# Editing a nanobody against an actinomycete MoaD/ThiS family protein

The target is a MoaD/ThiS family protein from Actinomycetes, and the binder is a nanobody of 116 residues. All structures and binding effects described here come from computation, not experiment.

Target sequence: MADPHSISVRYFAAAADVSGCRSEVVAISPDNTLAELVAVLVGRYGPEMERVLSVSAFLVGDELTRDVSRASGSAVDILPPFAGG

Starting nanobody: EVQLVESGGGQVETGGSLRLSCQASGSFGPLNLMAWFRQRPGKEREFVATIDLKKGKITYGSSVKGRFTISRDNAKSTVYLQMNSLKPEDTAVYYCYALQGLPSSWGQGTQVTVSS

Structure prediction before any mutation:
């Protein structure tokens, strides 16, 4: 049964380096927006995470997006670019 | 850039109320979200409440749901946090947060102290 107050987040590449983990559970509802997820992660990990997120895409289900106004769903992958910059 | 100024913090007794304000100023386009976070002594910064400024959706952290209310003044680029039934564990520095896009903006924080 999905927890209505949490989502799972997977971190790739630079996002994993900054968070220090490959995945975690974040206490926001799946019907919250990616903007809320961004806010939580920046609050937790600070400006290095904000820099990484600013160049990352978010994979939600089958949709790859940079539009933070969409719902996060129950699982989000954070995908920074492979080739720097 | 957007700049955030919090006000309304202070000391209050258990069971009391406070209202925090956060005014966004500066040169910026439409904001996606404004939020309140807090950092209790010795703890990580934690989510308190958000308001999605495009869709109007409001979300609360579980520890404050039912006691705190986030709201906005549409004319002033200001959000508020009404804090009722305050408990000593609500003592923290409260931070305003705004997301137009990344990088986002944080206020300097305002101290809230709830005495027994």
């Amino acid at each position: 049964m999905a927890d209505p107050h949490s989502i799972s987040v997977r971190y790739f590449a630079a996002a994993a380096d900054v968070s220090g983990c490959r995945s975690e559970v974040v206490a926001i509802s799946p019907d919250n927006t990616l903007a809320e997820l961004v806010a939580v992660l920046v609050g937790r990990y600070g400006p290095e995470m904000e820099r990484v997120l600013s160049v990352s895409a978010f994979l939600v289900g089958d949709e790859l997006t940079r539009d933070v106004s969409r719902a996060s769903g129950s699982a989000v992958d954070i995908l920074p670019p492979f080739a720097g910059g | 850039e957007v700049q955030l100024v919090e006000s309304g913090g202070g000391q209050v007794e258990t069971g009391g109320s406070l209202r925090l304000s956060c005014q966004a100023s500066g040169s910026f386009g439409p904001l996606n979200l404004m939020a309140w976070f807090r950092q209790r002594p010795g703890k990580e910064r934690e989510f308190v409440a958000t308001i999605d400024l495009k869709k109007g959706k409001i979300t609360y952290g579980s520890s404050v749901k039912g006691r705190f209310t986030i709201s906005r003044d549409n004319a002033k680029s200001t959000v508020y946090l009404q804090m009722n039934s305050l408990k000593p564990e609500d003592t923290a520095v409260y931070y305003c947060y705004a997301l137009q896009g990344l990088p986002s903006s944080w206020g300097q924080g305002t101290q809230v102290t709830v005495s027994s």

Numbering is sequential along each chain and follows no antibody scheme. The starting design sits against a largely helical face of the target. Its framework residues F37, F47 and W106 rest on target A39, V40 and V42, respectively, and L33 of CDR1 lies against target A35 and E36. From CDR3, Y97, L99 and L102 cover target A35, V38, A39, L53 and S54, while S104 hydrogen-bonds to target E50. CDR2 forms a polar edge, with hydrogen bonds to target D31, N32, E36 and S69. This design is the first lead, and each candidate is built from and compared with the current lead.

## T59->D

Binder T59, in CDR2, hydrogen-bonds to target N32 and E36. Replacing it with aspartate leaves computed binding about the same, and the lead stands. D59 keeps the bond to target N32 but brings a negative charge close to that of target E36, and binder K57 loses its salt bridge to target D31. These contacts do not explain why the edit costs so little.

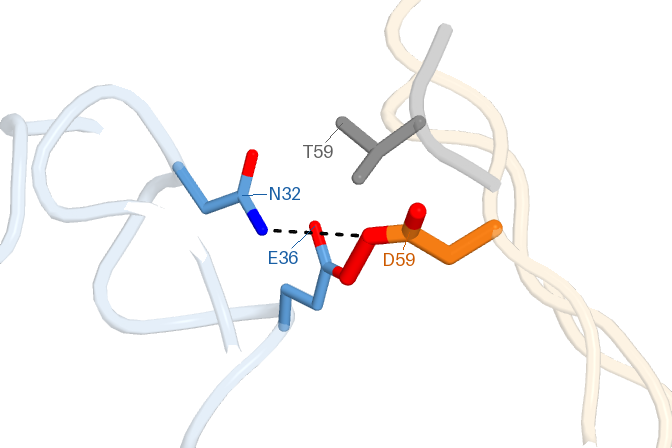
T59->D beside target N32 and E36, with the old side chain in gray, the new one in orange and target residues in blue. Only one of the repeated predictions is pictured each time, with dashes for its possible hydrogen bonds; some don't hold up in repeat predictions, and the text doesn't count them.

## S104->N

Binder S104, in CDR3, hydrogen-bonds to target E50 through both backbone and side chain. The asparagine candidate is predicted to bind more weakly and is dropped. It has no reliable modelled pose, but a longer side chain may be unable to satisfy both interactions at once.

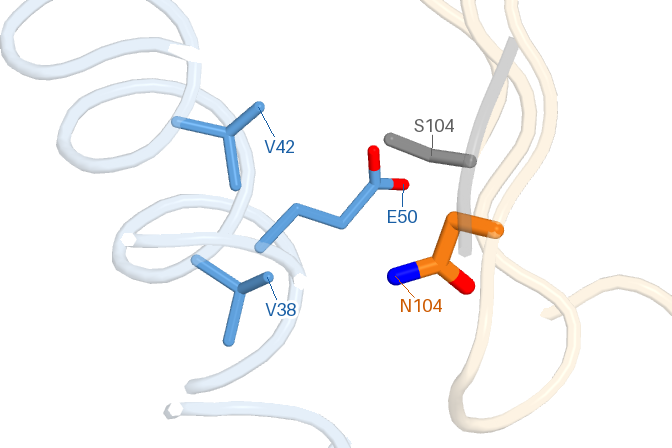
S104->N with target V38, V42 and E50.

## L99->F and L102->I

In the binder's CDR3, L99 touches target A35 and V38, and L102 touches target V38, L53 and S54. Exchanging them for phenylalanine and isoleucine is disfavored by the calculation, which yields no dependable pose. Both replacements are hydrophobic, so shape is the likelier problem, though either could be responsible.

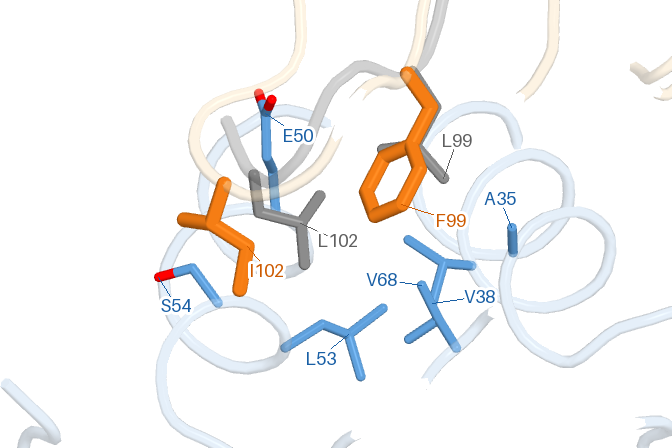
L99->F and L102->I with target A35, V38, E50, L53, S54 and V68.

## D52->N and L99->M

Binder D52, in CDR2, only grazes target T33, while L99 rests on target A35 and V38. With asparagine and methionine in their places, computed binding goes up, and this candidate becomes the current lead.

N52 hydrogen-bonds to target T33, and M99 keeps the leucine's contacts while reaching target V68. Binder T59 gives up its bond to target E36. Removing a negative charge near that glutamate may help, as may methionine's flexible reach, but the two contributions cannot be separated.

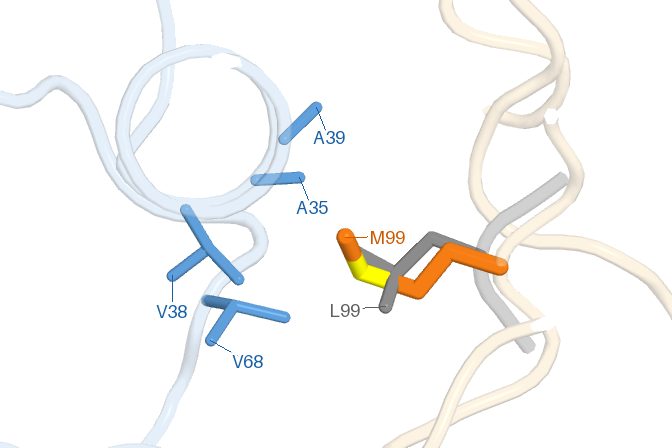
L99->M with target A35, V38, A39 and V68.

## N32->D and Y97->W

The binder's N32, in CDR1, brushes target V68, and its Y97, in CDR3, lies on target A39. Introducing aspartate and tryptophan is predicted to be severely damaging, so neither is kept. No trustworthy pose emerges. A charge beside a valine could be costly, as could a larger ring against the helix.

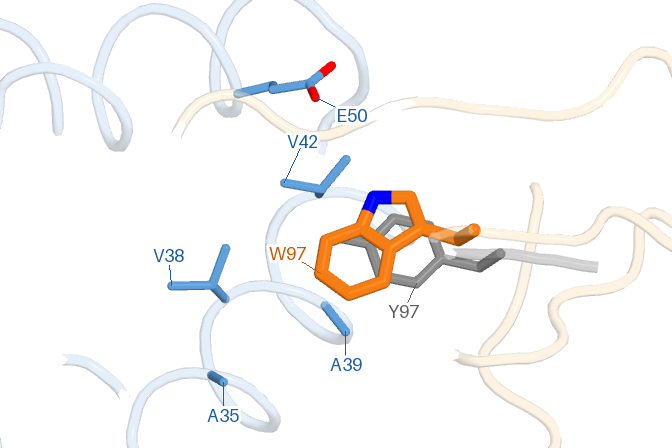
Y97->W with target A35, V38, A39, V42 and E50.

## G29->S and Y97->W

Here the tryptophan replacing binder Y97 over target A39 is paired with serine at G29, a CDR1 residue without a steady target contact. Computed binding goes down and the lead is retained. The pose is again uncertain. Suspicion falls on the shared tryptophan, although losing glycine could also restrict the loop.

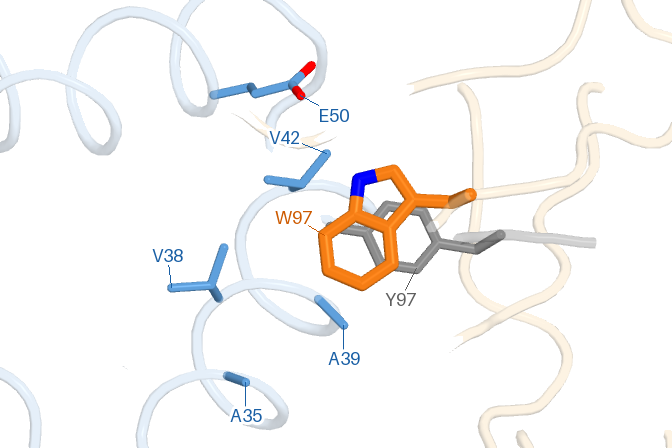
Y97->W with target A35, V38, A39, V42 and E50 nearby.

## L33->V

Binder L33, in CDR1, sits against target A35 and E36. Shortened to valine, it gives a candidate that is predicted to bind far more weakly and is set aside. The complex cannot be modelled with confidence. In this lead, leucine's reach to the helix may be support that the neighboring contacts cannot replace.

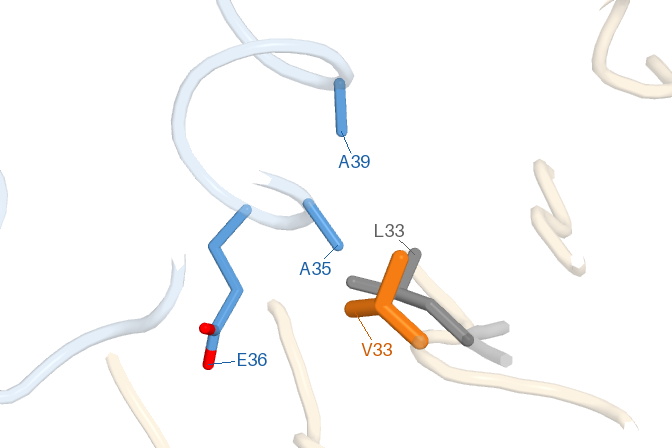
L33->V with target A35, E36 and A39.

## L33->V and K57->R

The same valine is now combined with arginine at binder K57, a CDR2 residue resting on target D31 and N32. The pair is strongly disfavored by the calculation, and no settled pose is found. Valine alone already produces a large predicted loss, so this shows only that arginine does not rescue it.

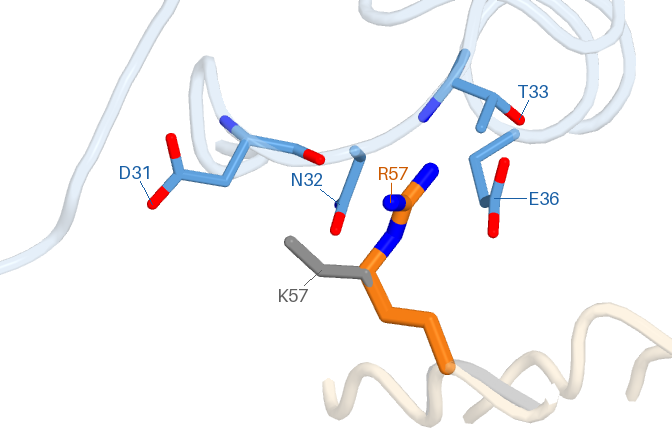
K57->R, laid onto the earlier design's pose, with target D31, N32, T33 and E36.

## P103->R

Binder P103, in CDR3, lies against target E50, and arginine would put an opposite charge near that glutamate. Computed binding falls sharply, and the proline stays. With no credible pose to inspect, one inference is that proline's rigidity positions its neighbors L102 and S104, and that this matters more than a possible salt bridge.

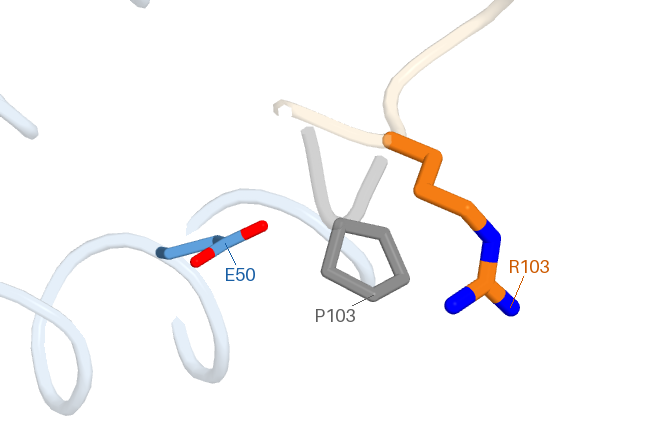
P103->R beside target E50.

## T50->I and N52->P

In the binder's CDR2, T50 makes only slight contact with target E36, and N52 hydrogen-bonds to target T33. The candidate with isoleucine and proline is predicted to bind more tightly and takes over as the current lead.

I50 presses against target E36, whereas P52 merely skims it and forfeits the bond to T33. Binder L33 now also reaches target A39, and binder K57 gains a backbone hydrogen bond to target N32. Better nonpolar packing against the helix plausibly outweighs the lost bond, though this pair alone cannot assign the credit.

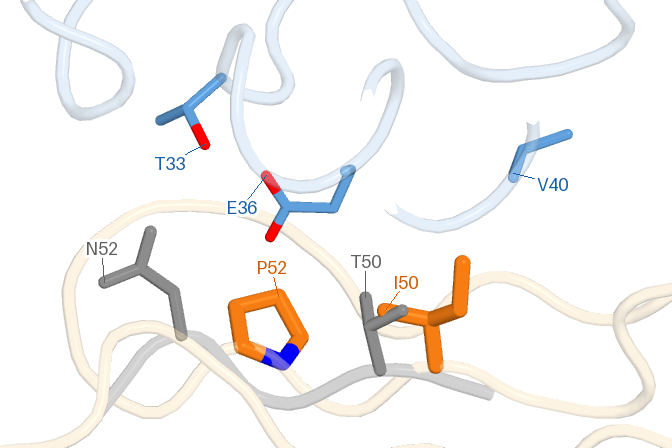
T50->I and N52->P with target T33, E36 and V40.

## L33->N and P52->Y

Binder L33 now spans target A35, E36 and A39, while P52 hardly meets E36. Changing them to asparagine and tyrosine is predicted to be highly damaging, and the lead is unchanged. The pose is unresolved. An amide may suit the alanine surface poorly, or the tyrosine may crowd CDR2.

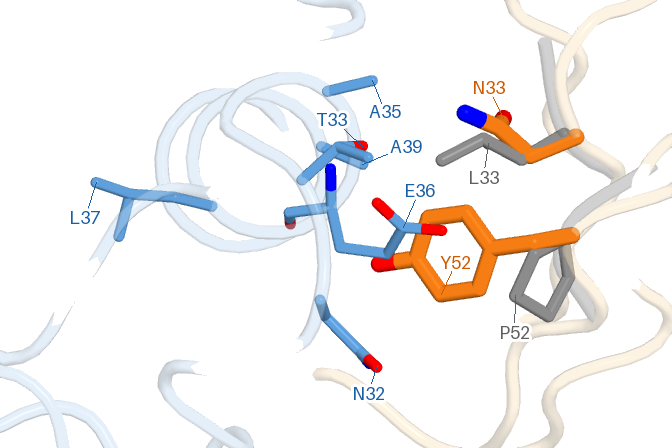
L33->N and P52->Y, laid onto the earlier design's pose, with target N32, T33, A35, E36, L37 and A39.

## L102->R

Binder L102 covers target V38, L53 and S54. With arginine here, the candidate is predicted to bind much more weakly and is discarded. No reliable pose is available, but pushing a long, charged side chain into this mostly hydrophobic patch is a likely cause.

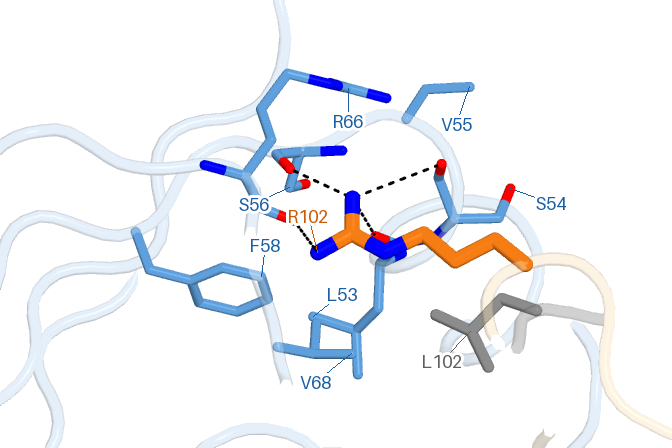
L102->R with target L53, S54, V55, S56, F58, R66 and V68.

## I50->S and P52->V

Binder I50 rests on target E36, which P52 touches only lightly. Serine and valine at these positions send computed binding steeply down, and neither is carried forward. The pose is uncertain. Serine would remove most of the isoleucine's packing surface, although the valine may share the blame.

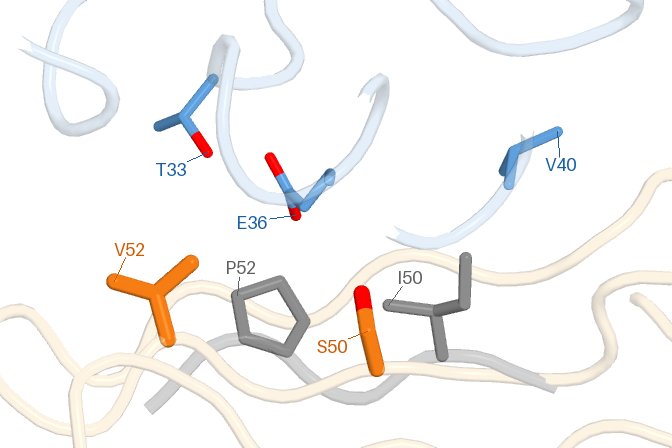
I50->S and P52->V with target T33, E36 and V40.

## I50->L and K55->H

This candidate swaps binder I50, against target E36, for leucine, and K55, a CDR2 residue grazing target T33, for histidine. The calculation strongly disfavors it and offers no convincing pose, so the lead holds. Isoleucine's particular branching may matter, or histidine may be a poor substitute for the flexible lysine.

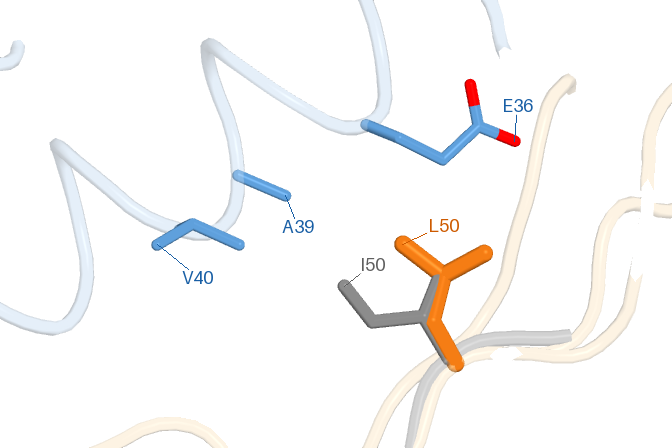
I50->L, laid onto the earlier design's pose, with target E36, A39 and V40.

## P52->N

Binder P52, with its marginal contact to target E36, reverts to asparagine. The candidate is predicted to bind far more tightly and becomes the current lead.

N52 hydrogen-bonds to target T33 and E36 and also lies against the glutamate. Binder K55 bonds to the backbone of target S69, while binder K57 trades its backbone bond to target N32 for packing. The likely advantage is that a neutral amide can donate hydrogen bonds, which proline cannot. This design differs from the lead before T50->I and N52->P only by I50, so the isoleucine is predicted to be advantageous in its own right.

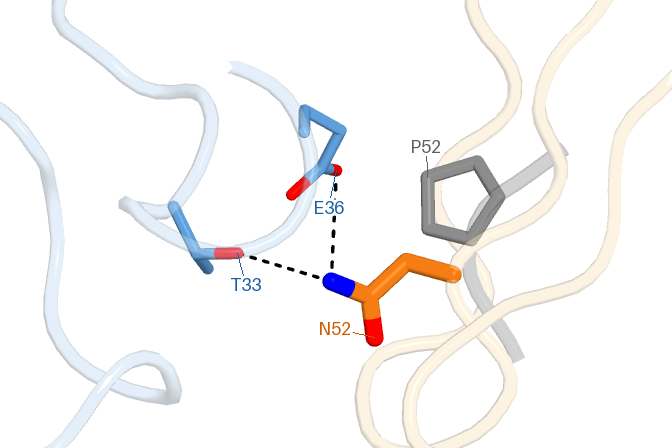
P52->N with target T33 and E36.

## K57->R and Y97->W

Binder K57 leans on target N32, and Y97 on target A39. When they are enlarged to arginine and tryptophan, computed binding drops a long way, and both edits are rejected. No firm pose results. The tryptophan fits its earlier pattern, but arginine has not been tested alone either.

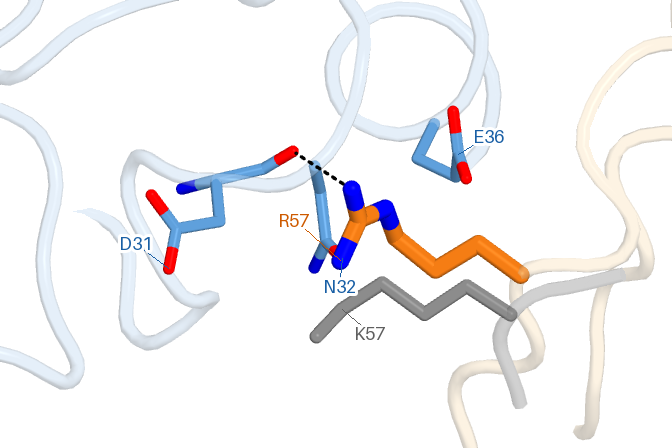
K57->R with target D31, N32 and E36.

## N32->D and Y97->W on the current lead

This pair returns in a setting where binder N32 brushes target A35 and V68, and Y97 still covers target A39. It is again predicted to be severely damaging, with no dependable pose, and is not kept. The revised CDR2 apparently cannot offset the added charge, the bulkier ring, or both.

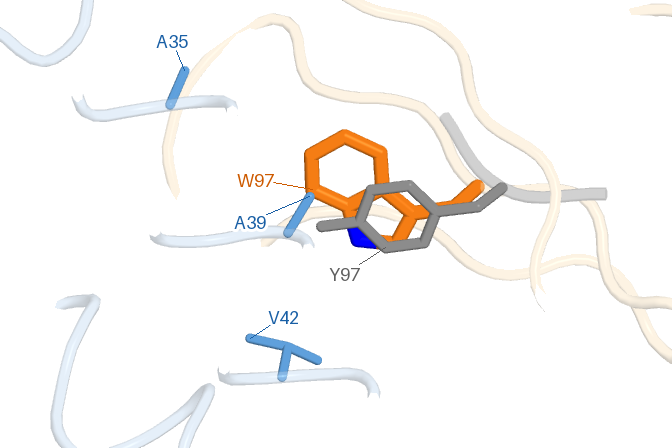
Y97->W with target A35, A39 and V42.

## L33->V and Q100->R

Valine replaces binder L33, which touches target A35, E36 and A39, and arginine replaces Q100, a CDR3 residue with no steady target contact. The pair is predicted to be tolerated, with about the same binding, and the lead stays.

V33 reaches only target A35, and R100 finds no lasting partner. Binder F37 and M99 lose contact with target A39, and binder R45 with target G43. These losses do not explain why valine is now accepted. The revised CDR2 may anchor the complex better, or the arginine may compensate indirectly.

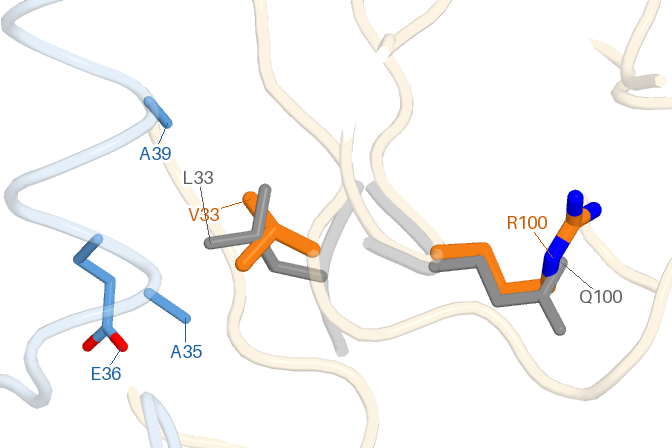
L33->V and Q100->R with target A35, E36 and A39.

## The resulting design

The best design overall is the lead produced by P52->N. It differs from the start by T50->I, D52->N and L99->M, has a confidently modelled interface, and is predicted to bind far more tightly than the starting nanobody.

Final sequence: EVQLVESGGGQVETGGSLRLSCQASGSFGPLNLMAWFRQRPGKEREFVAIINLKKGKITYGSSVKGRFTISRDNAKSTVYLQMNSLKPEDTAVYYCYAMQGLPSSWGQGTQVTVSS

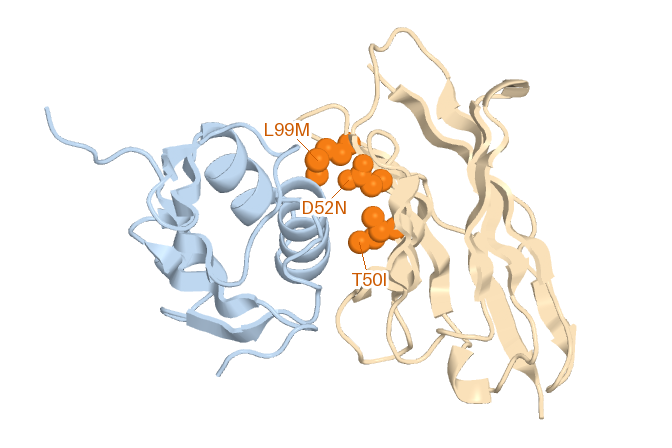
The final complex, with the target in pale blue, the binder in pale orange and the side chains that differ from the start as orange spheres.

## What this target wants from a binder

The predictions favor closely fitted, mostly nonpolar coverage of the target helix from A35 to G43. Binder L33 and a flexible M99 meet target A35 and A39, the aromatic F37, F47, Y97 and W106 line the helix, and a hydrophobic L102 extends the patch from target V38 to L53 and S54.

Around target T33 and E36, the calculation favors isoleucine at binder position 50 for packing and asparagine at 52 for hydrogen bonding. Near target E50, it prefers a rigid P103 and a small, polar S104 on the binder. At the rim of the model, binder T59 and K55 bond to target N32 and S69, and binder E44 forms a salt bridge with target R44.

The clearest edits to avoid are arginine at binder positions 102 and 103 and asparagine at 104, each disfavored alone. Tryptophan at 97 is disfavored in every pairing tried, though never isolated. Valine at 33 is tolerated in one setting and predicted to be very damaging in others, which makes leucine the safer choice.